# Reading a nanobody's interface with a DUF551 protein

The target is a DUF551 domain-containing protein from Pseudomonadota: MSEQAYRAAVDAAVARWRLDRRGEPLTCLAFDGALPGRCHENAAAYVTKHGGEVVRGFLVMHPDGWPEVWVMPHSVVRTETGLVDVTLPADQLRWLGFYPLLDAIDGFEKLAQRFTRESRPIAL

The starting binder is a nanobody: QVQLQESGGGLVQAGGSLRLSCTTSGRTDDLQLVSWFRQAPGEEREFVGAIIWNGGSTYYADSVKGRFTISRDNAKNTFYLQMNSLKTEDTAVYYCAAAYLPLRVRRPDGYYYWGQGTQVTVSS

The predicted pose of the binder on its target:
């Protein structure tokens, strides 16, 4: 992974979306009933059942063998031990960084759905 | 619930061409990556190439680069694998697969949905 390209993508996302530039590590937490690709629904369902707080932000990732850096909206859960991801498998978490929003965005789930359909990866 | 269905396989002479189709249906809104894999008898599934759902960017295994092209229907429901200059070593069952994030593009375990496969046989 090009560290320069990855850092440039983080800087752009931080500026555009007001993210915490430091980022925060994610721990995988298996959640019975989680649906693949449904991070926003999964995080909300987890909090409803088990407590914690939904934390929203962006993934920044550079897929193995792919020339582009990806920046994607994502939702996880704050627990007593830190941020947990209830959607992605553990072996995938090591390929990505998560950068929390500093401020809430109204309609984040709707934005995320539109972003997924209409957004393009950041080219290297 | 996403379903993928391949079609277009068959018998072709070496040096010939064949076009495979992968038709997608169901809840495809969150999918970002469609890929083709192939599997010869007694071997593991091998990455052939990938296309980003919305951006159209493509990436290919070295063994097929320049001979195979992945494209997408304007209607957004069908992806194609155009195979030119076919060789006997291209004989395999070809699968299309889809993923939510392009994290492990070359790896079968990075994909959530798979078609049933279509046989391509290249004779000399």
């Amino acid at each position: 992974m090009s560290e320069q390209a990855y850092r440039a993508a983080v800087d752009a996302a931080v500026a555009r979306w007001r993210l915490d530039r430091r980022g925060e590590p994610l721990t995988c937490l298996a959640f019975d009933g989680a649906l693949p690709g449904r991070c926003h629904e999964n995080a909300a369902a987890y909090v409803t059942k088990h407590g914690g707080e939904v934390v929203r932000g962006f993934l920044v990732m550079h897929p193995d063998g792919w020339p582009e850096v990806w920046v994607m909206p994502h939702s996880v859960v704050r627990t007593e031990t830190g941020l947990v991801d209830v959607t992605l498998p553990a072996d995938q978490l090591r390929w990505l960084g998560f950068y929390p929003l500093l401020d809430a965005i109204d309609g984040f789930e709707k934005l995320a759905q539109r972003f997924t359909r209409e957004s393009r990866p950041i080219a290297l | 619930q996403v379903q993928l269905q391949e079609s277009g396989g068959g018998l072709v002479q070496a040096g010939g061409s064949l076009r495979l189709s992968c038709t997608t249906s169901g809840r495809t809104d969150d999918l970002q990556l469609v890929s083709w894999f192939r599997q010869a008898p007694g071997e593991e599934r091998e990455f052939v190439g990938a296309i980003i759902w919305n951006g159209g960017s493509t990436y290919y295994a070295d063994s097929v680069k320049g001979r195979f092209t992945i494209s997408r229907d304007n209607a957004k429901n069908t992806f194609y694998l155009q195979m030119n200059s076919l060789k006997t070593e291209d004989t395999a069952v070809y699968y299309c697969a889809a993923a939510y994030l392009p994290l492990r593009v070359r790896r079968p375990d990075g994909y959530y949905y798979w078609g049933q496969g279509t046989q391509v046989t290249v004779s000399s």

The nanobody's CDR1 loop lies beside the target's Arg38, and CDR2 meets the target's Trp66 and Trp70. CDR3 spans a largely nonpolar target surface that includes Pro36, Met61, Leu88 and Leu96. Residues are numbered sequentially along each chain, without an antibody numbering scheme.

Every structure and binding outcome described here is computed rather than measured. Each mutant is compared with the working design, meaning the best so far, which at first is the starting nanobody.

## Around the target's Pro36 and Trp66 loops

What happens when CDR3 takes the mutation Tyr100 to Leu?

Prediction: A loss of binding. The tyrosine rests against the target's Pro36 and Gly37, a backbone-rich patch that can suit a flat ring. The mutant cannot be placed reliably on the target, so blaming the missing ring is only an inference.

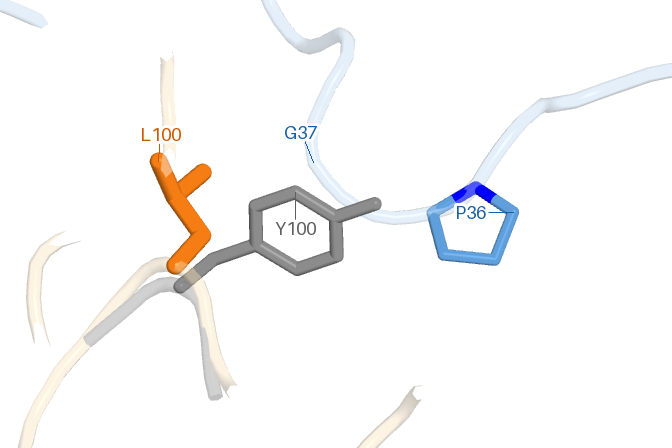
Tyr100 to Leu, with the old side chain in gray, the new one in orange, and the target's Pro36 and Gly37 in blue. Throughout, dashed lines are the polar contacts of just the one model drawn; some don't hold up in repeat predictions, and the text doesn't count them.

Does removing a charge from CDR1, with Asp29 to Asn, make a difference?

Prediction: Binding is essentially unchanged. The aspartate only grazes the target's Thr116, and the asparagine has no lasting partner, so there seems to be little at stake here. Asp29 stays.

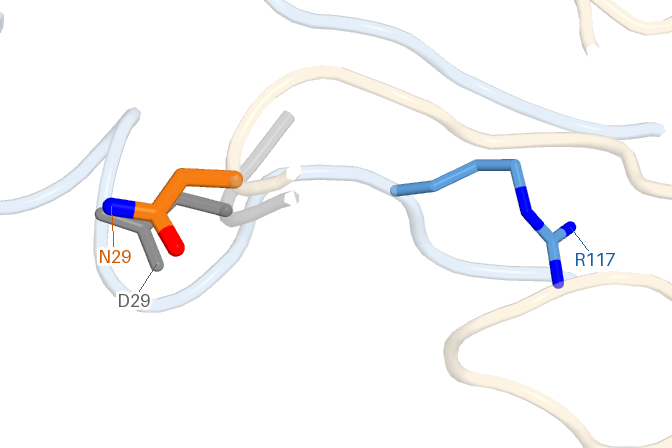
Asp29 to Asn, shown with the target's Arg117.

How does the binder respond to Tyr59 to Asp in CDR2?

Prediction: Binding diminishes. The tyrosine lies against the target's Gly65 and Trp66 and hydrogen bonds to the Gly65 backbone. A short, charged aspartate probably cannot do either job, although the mutant yields no dependable arrangement in which to check.

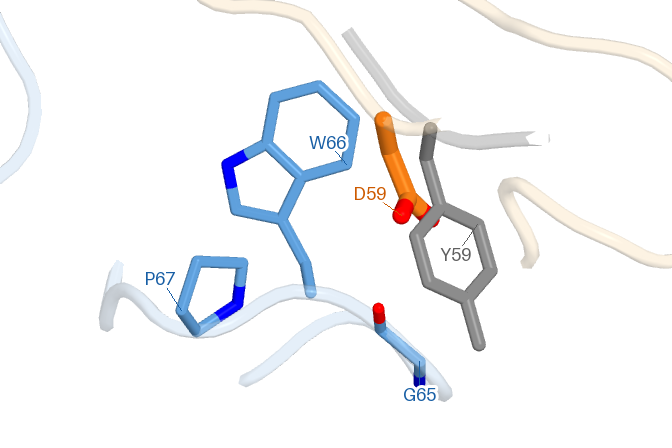
Tyr59 to Asp beside the target's Gly65, Trp66 and Pro67.

What follows from Asp30 to Asn in CDR1?

Prediction: A gain in binding, and this mutant becomes the working design. The aspartate leans on the target's Arg38 and forms a salt bridge with it, whereas the asparagine hydrogen bonds to the backbone of the target's Gly37. An amide can donate a hydrogen bond as well as accept one, which may suit this loop better than a charge does. CDR3 also resettles, with Leu101 reaching the target's Leu59 and Pro102 trading the target's Pro63 for Met61, so the benefit may not be wholly local.

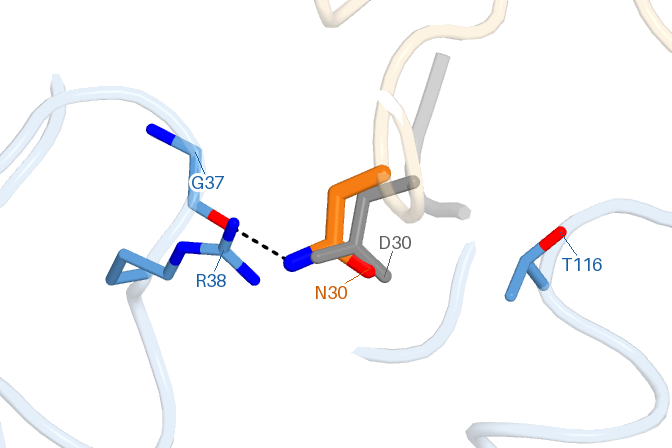
Asp30 to Asn with the target's Gly37, Arg38 and Thr116.

With Asn30 in place, what does Ile52 to Ala do in CDR2?

Prediction: It boosts binding greatly, and Ala52 joins Asn30 in the working design. Isoleucine touches the target's Trp66, Trp70 and Arg117, while alanine keeps only Trp70. However, the binder's Leu33 and Ser57 now settle against Trp66, and Ser57 hydrogen bonds to it. The likely reading is that the bulky, branched isoleucine holds its neighbours away from the tryptophan, and a smaller residue lets them close in.

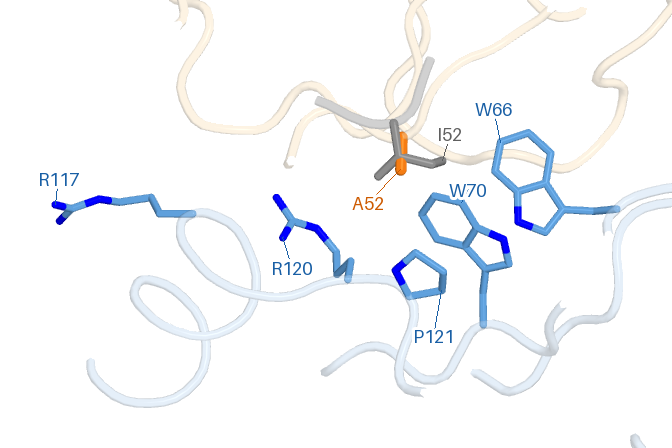
Ala replacing Ile52, among the target's Trp66, Trp70, Arg117, Arg120 and Pro121.

## The CDR3 surface and the flank near the target's Arg117

How does Arg104 to Tyr, in CDR3, compare?

Prediction: No appreciable change in binding, so Arg104 is kept. The arginine just brushes the target's Trp95. Tyrosine adds a hydrogen bond to the backbone of the target's Asp91, but the binder's Leu103 comes away from the target's Met61, and these effects may cancel.

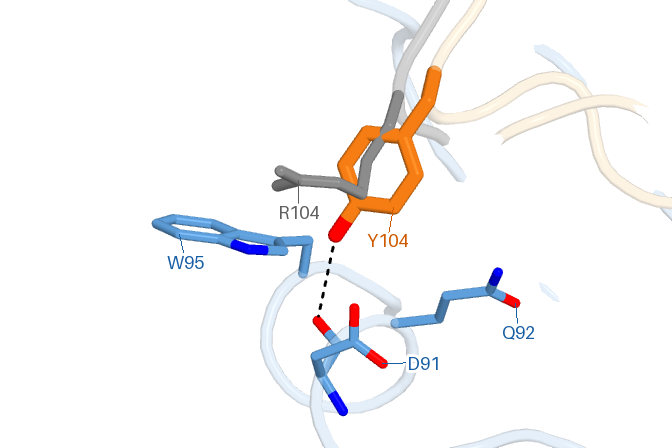
Arg104 to Tyr near the target's Asp91, Gln92 and Trp95.

What would you expect from Leu31 to Arg in CDR1?

Prediction: A large loss of binding. Leucine has no consistent contact with the target, whereas arginine lies against the target's Thr116 and uses its own backbone to hydrogen bond to Arg117. Yet the binder shifts position, breaking Asp29's salt bridge to the target's Arg38, which the working design now has, and Asn30's hold on the target's Gly37. Leu31 may help shape CDR1 so that its neighbours can reach their partners.

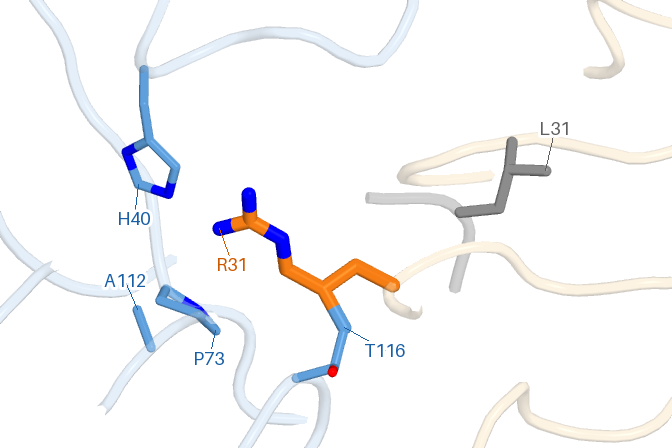
Leu31 to Arg, with the old binder overlaid on the new pose and the target's His40, Pro73, Ala112 and Thr116 drawn.

What comes of Tyr100 to Phe, which removes a single hydroxyl from CDR3?

Prediction: Diminished binding. Both rings rest on the target's Pro36 and Gly37, so the local contacts do not explain the result. Elsewhere the binder's Leu103 leaves the target's Trp95, but other contacts form, including a salt bridge from Arg104 to the target's Asp91.

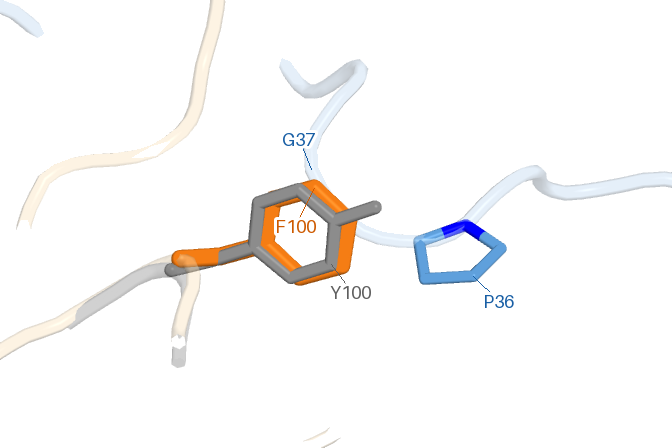
Tyr100 to Phe beside the target's Pro36 and Gly37.

Suppose CDR2 carries Asn54 to Arg: which way does binding go?

Prediction: The mutation diminishes it. Asparagine only skims the target's Glu118, Ser119 and Arg120. The longer arginine lies along the target's Arg117 and Glu118 and hydrogen bonds to the Arg117 backbone, but the binder's Ser57 loses its hydrogen bond to the target's Trp66. Added contact on the flank appears to come at the expense of the fit around that tryptophan.

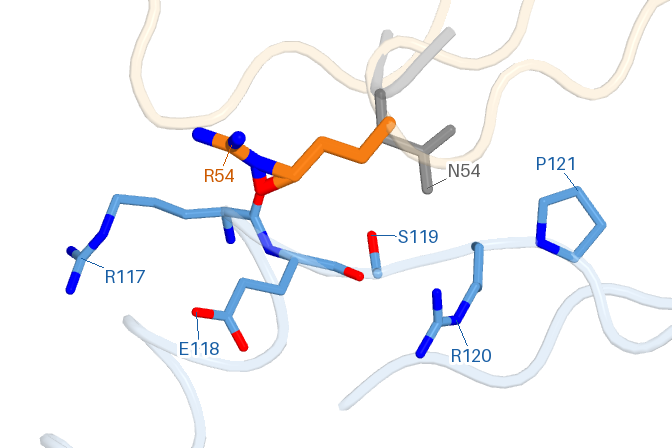
Asn54 to Arg alongside the target's Arg117 through Pro121.

What is the effect of Pro102 to Trp in CDR3?

Prediction: A loss of binding. Proline nestles among the target's Met61, Pro63 and Trp70, while the much larger tryptophan makes only glancing contact with Met61 and Gln92. Despite some new contacts elsewhere, the binder's Leu101 leaves the target's Leu59, and Leu103 leaves the target's Gln92 and Leu96. Proline probably offers both a compact fit and a backbone constraint that positions the two leucines.

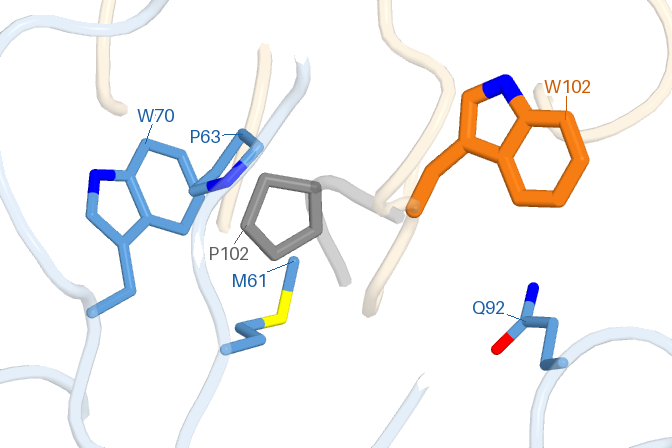
Pro102 to Trp with the target's Met61, Pro63, Trp70 and Gln92.

## CDR1 and CDR3 along the target's loops

How does CDR1 respond to Leu31 to Pro?

Prediction: Binding diminishes sharply. Neither residue keeps in touch with the target, so the effect is presumably indirect. Contacts rearrange in the other loops, where Ser57 loses its hydrogen bond to the target's Trp66 and Tyr100 leaves the target's Pro36. Proline restricts the backbone and removes an amide hydrogen, which could disturb a loop shape that leucine supports.

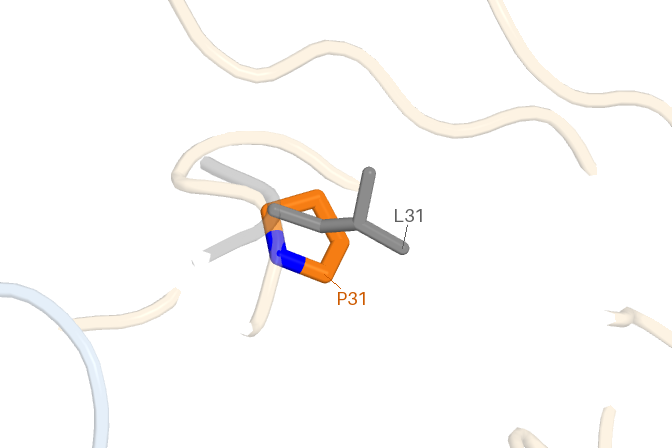
Leu31 to Pro, with no target residue near enough to be drawn.

What if a charge in CDR3 is reversed, with Arg104 to Asp?

Prediction: A large loss of binding. In place of arginine's light touch on the target's Trp95, the aspartate presses against the target's Asp64, bringing two negative charges together. Tyr100 moves from the target's Pro36 to His74 and Leu88, while CDR2 loses Ala52's contact with the target's Trp70 and Ser57's bond to Trp66. Since neutral tyrosine is tolerated here, repulsion is a likelier cause than the missing positive charge.

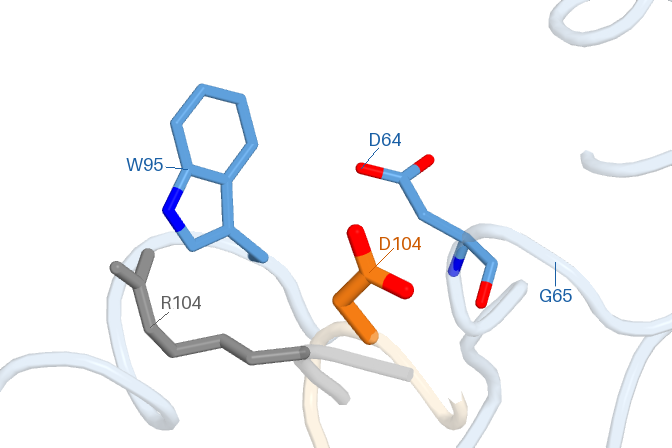
Arg104 to Asp with the target's Asp64, Gly65 and Trp95.

Where does Leu33 to Asn, in CDR1, leave the binder?

Prediction: With diminished binding. Leucine sits against the target's Trp66, but asparagine finds no stable partner, and the binder's Ser57 loses its hydrogen bond to that same tryptophan. Leucine and asparagine are broadly similar in shape, which suggests that the indole ring favors a nonpolar neighbour here.

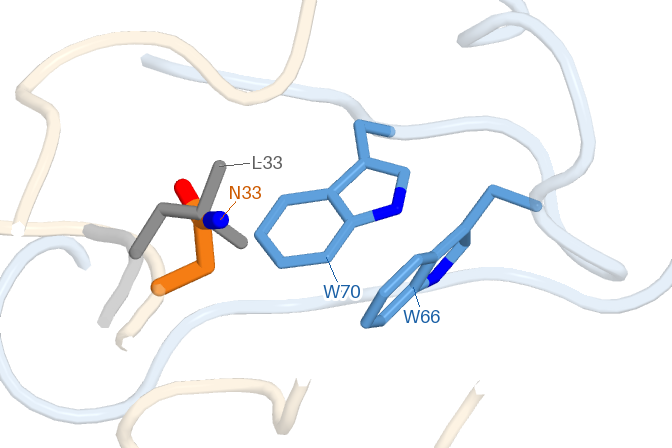
Leu33 to Asn near the target's Trp66 and Trp70.

What does Tyr100 to Arg bring to CDR3?

Prediction: A steep loss of binding. Tyrosine covers the target's Pro36 and Gly37, while arginine scarcely meets Gly37. A flexible, charged chain seems a poor substitute for a ring on this uncharged patch, and a new hydrogen bond from the binder's Gln32 to the backbone of the target's Thr116 does not compensate.

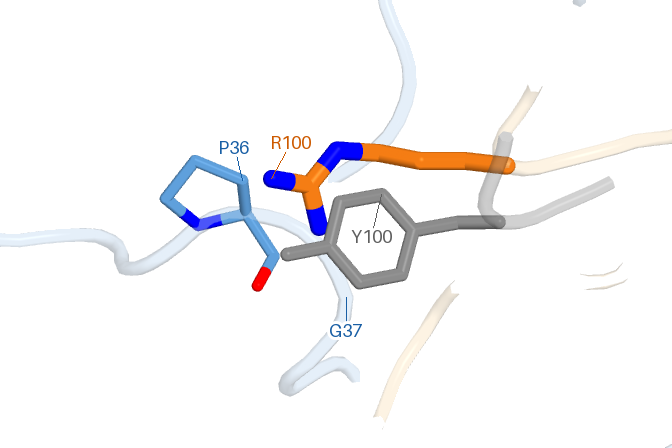
Tyr100 to Arg, shown with the target's Pro36 and Gly37.

And what of an aromatic residue in CDR1, with Leu31 to Tyr?

Prediction: The mutation greatly diminishes binding. Unlike leucine, tyrosine engages the target, hydrogen bonding to its Pro36 backbone. Other contacts appear too, but the binder's Tyr100 comes off Pro36, Ser57 loses its bond to the target's Trp66, and Leu103 leaves the target's Trp95. Large predicted losses with three very different replacements point to a structural role for Leu31.

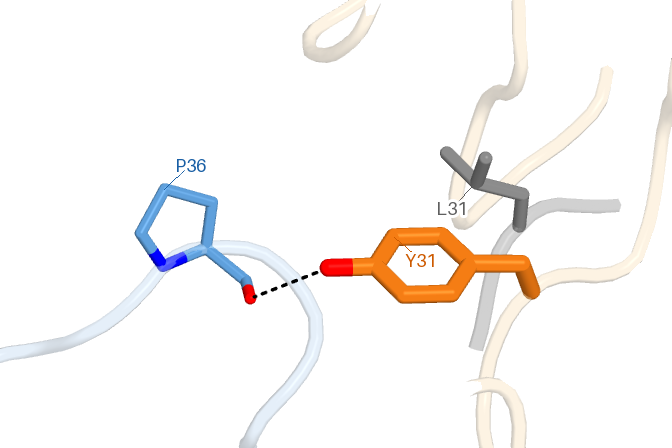
Leu31 to Tyr beside the target's Pro36.

How does Tyr100 to Val fare in CDR3?

Prediction: A large loss of binding. Valine keeps tyrosine's contact with the target's Gly37 but not with Pro36, and the binder's Ser57 again loses its hydrogen bond to the target's Trp66. Valine may simply be too short. Since leucine, arginine and even phenylalanine also give predicted losses, the position seems to favor both the ring and its hydroxyl.

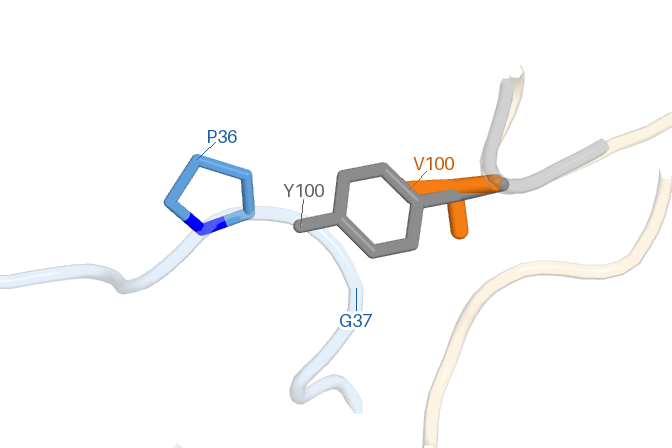
Tyr100 to Val with the target's Pro36 and Gly37.

## The whole interface

The best design of the series carries Asp30 to Asn and Ile52 to Ala. Together they give a large predicted gain over the starting nanobody, with moderate confidence in the modelled interface.

Its sequence is: QVQLQESGGGLVQAGGSLRLSCTTSGRTDNLQLVSWFRQAPGEEREFVGAIAWNGGSTYYADSVKGRFTISRDNAKNTFYLQMNSLKTEDTAVYYCAAAYLPLRVRRPDGYYYWGQGTQVTVSS

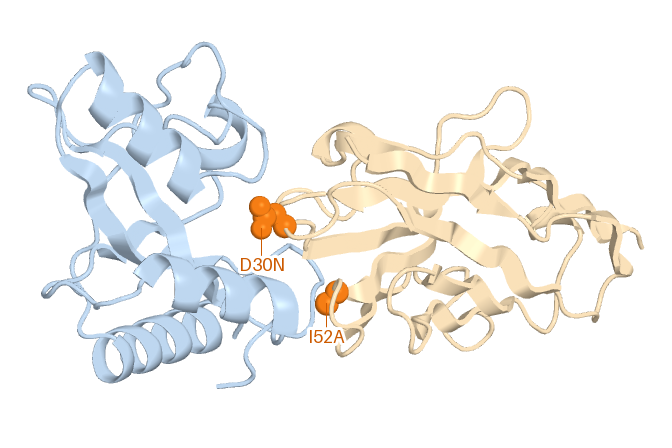
The whole final complex, with the target in pale blue, the binder in pale orange, and the side chains that differ from the start as orange spheres.

The predictions favor a binder that fits closely around the target's Trp66 and Trp70. On the binder, that means nonpolar Leu33, aromatic Tyr59 and a small residue at position 52, which appears to let Ser57 hydrogen bond to Trp66. Along the target's Pro36 and Gly37, they favor a neutral amide at binder position 30 and tyrosine at 100. Over the nonpolar surface around the target's Met61, they favor compact Pro102, flanked by Leu101 and Leu103, although the case for those leucines rests on modelled contacts alone.

The predictions argue against bulk at binder positions 52 and 102, arginine at 54, and a negative charge at 104, near the target's Asp64. They also favor leaving the binder's Leu31 alone, even though it has no steady partner on the target. Above all, they disfavor adding a contact at the edge of the site when it unsettles the fit around the target's tryptophans or its Pro36 loop.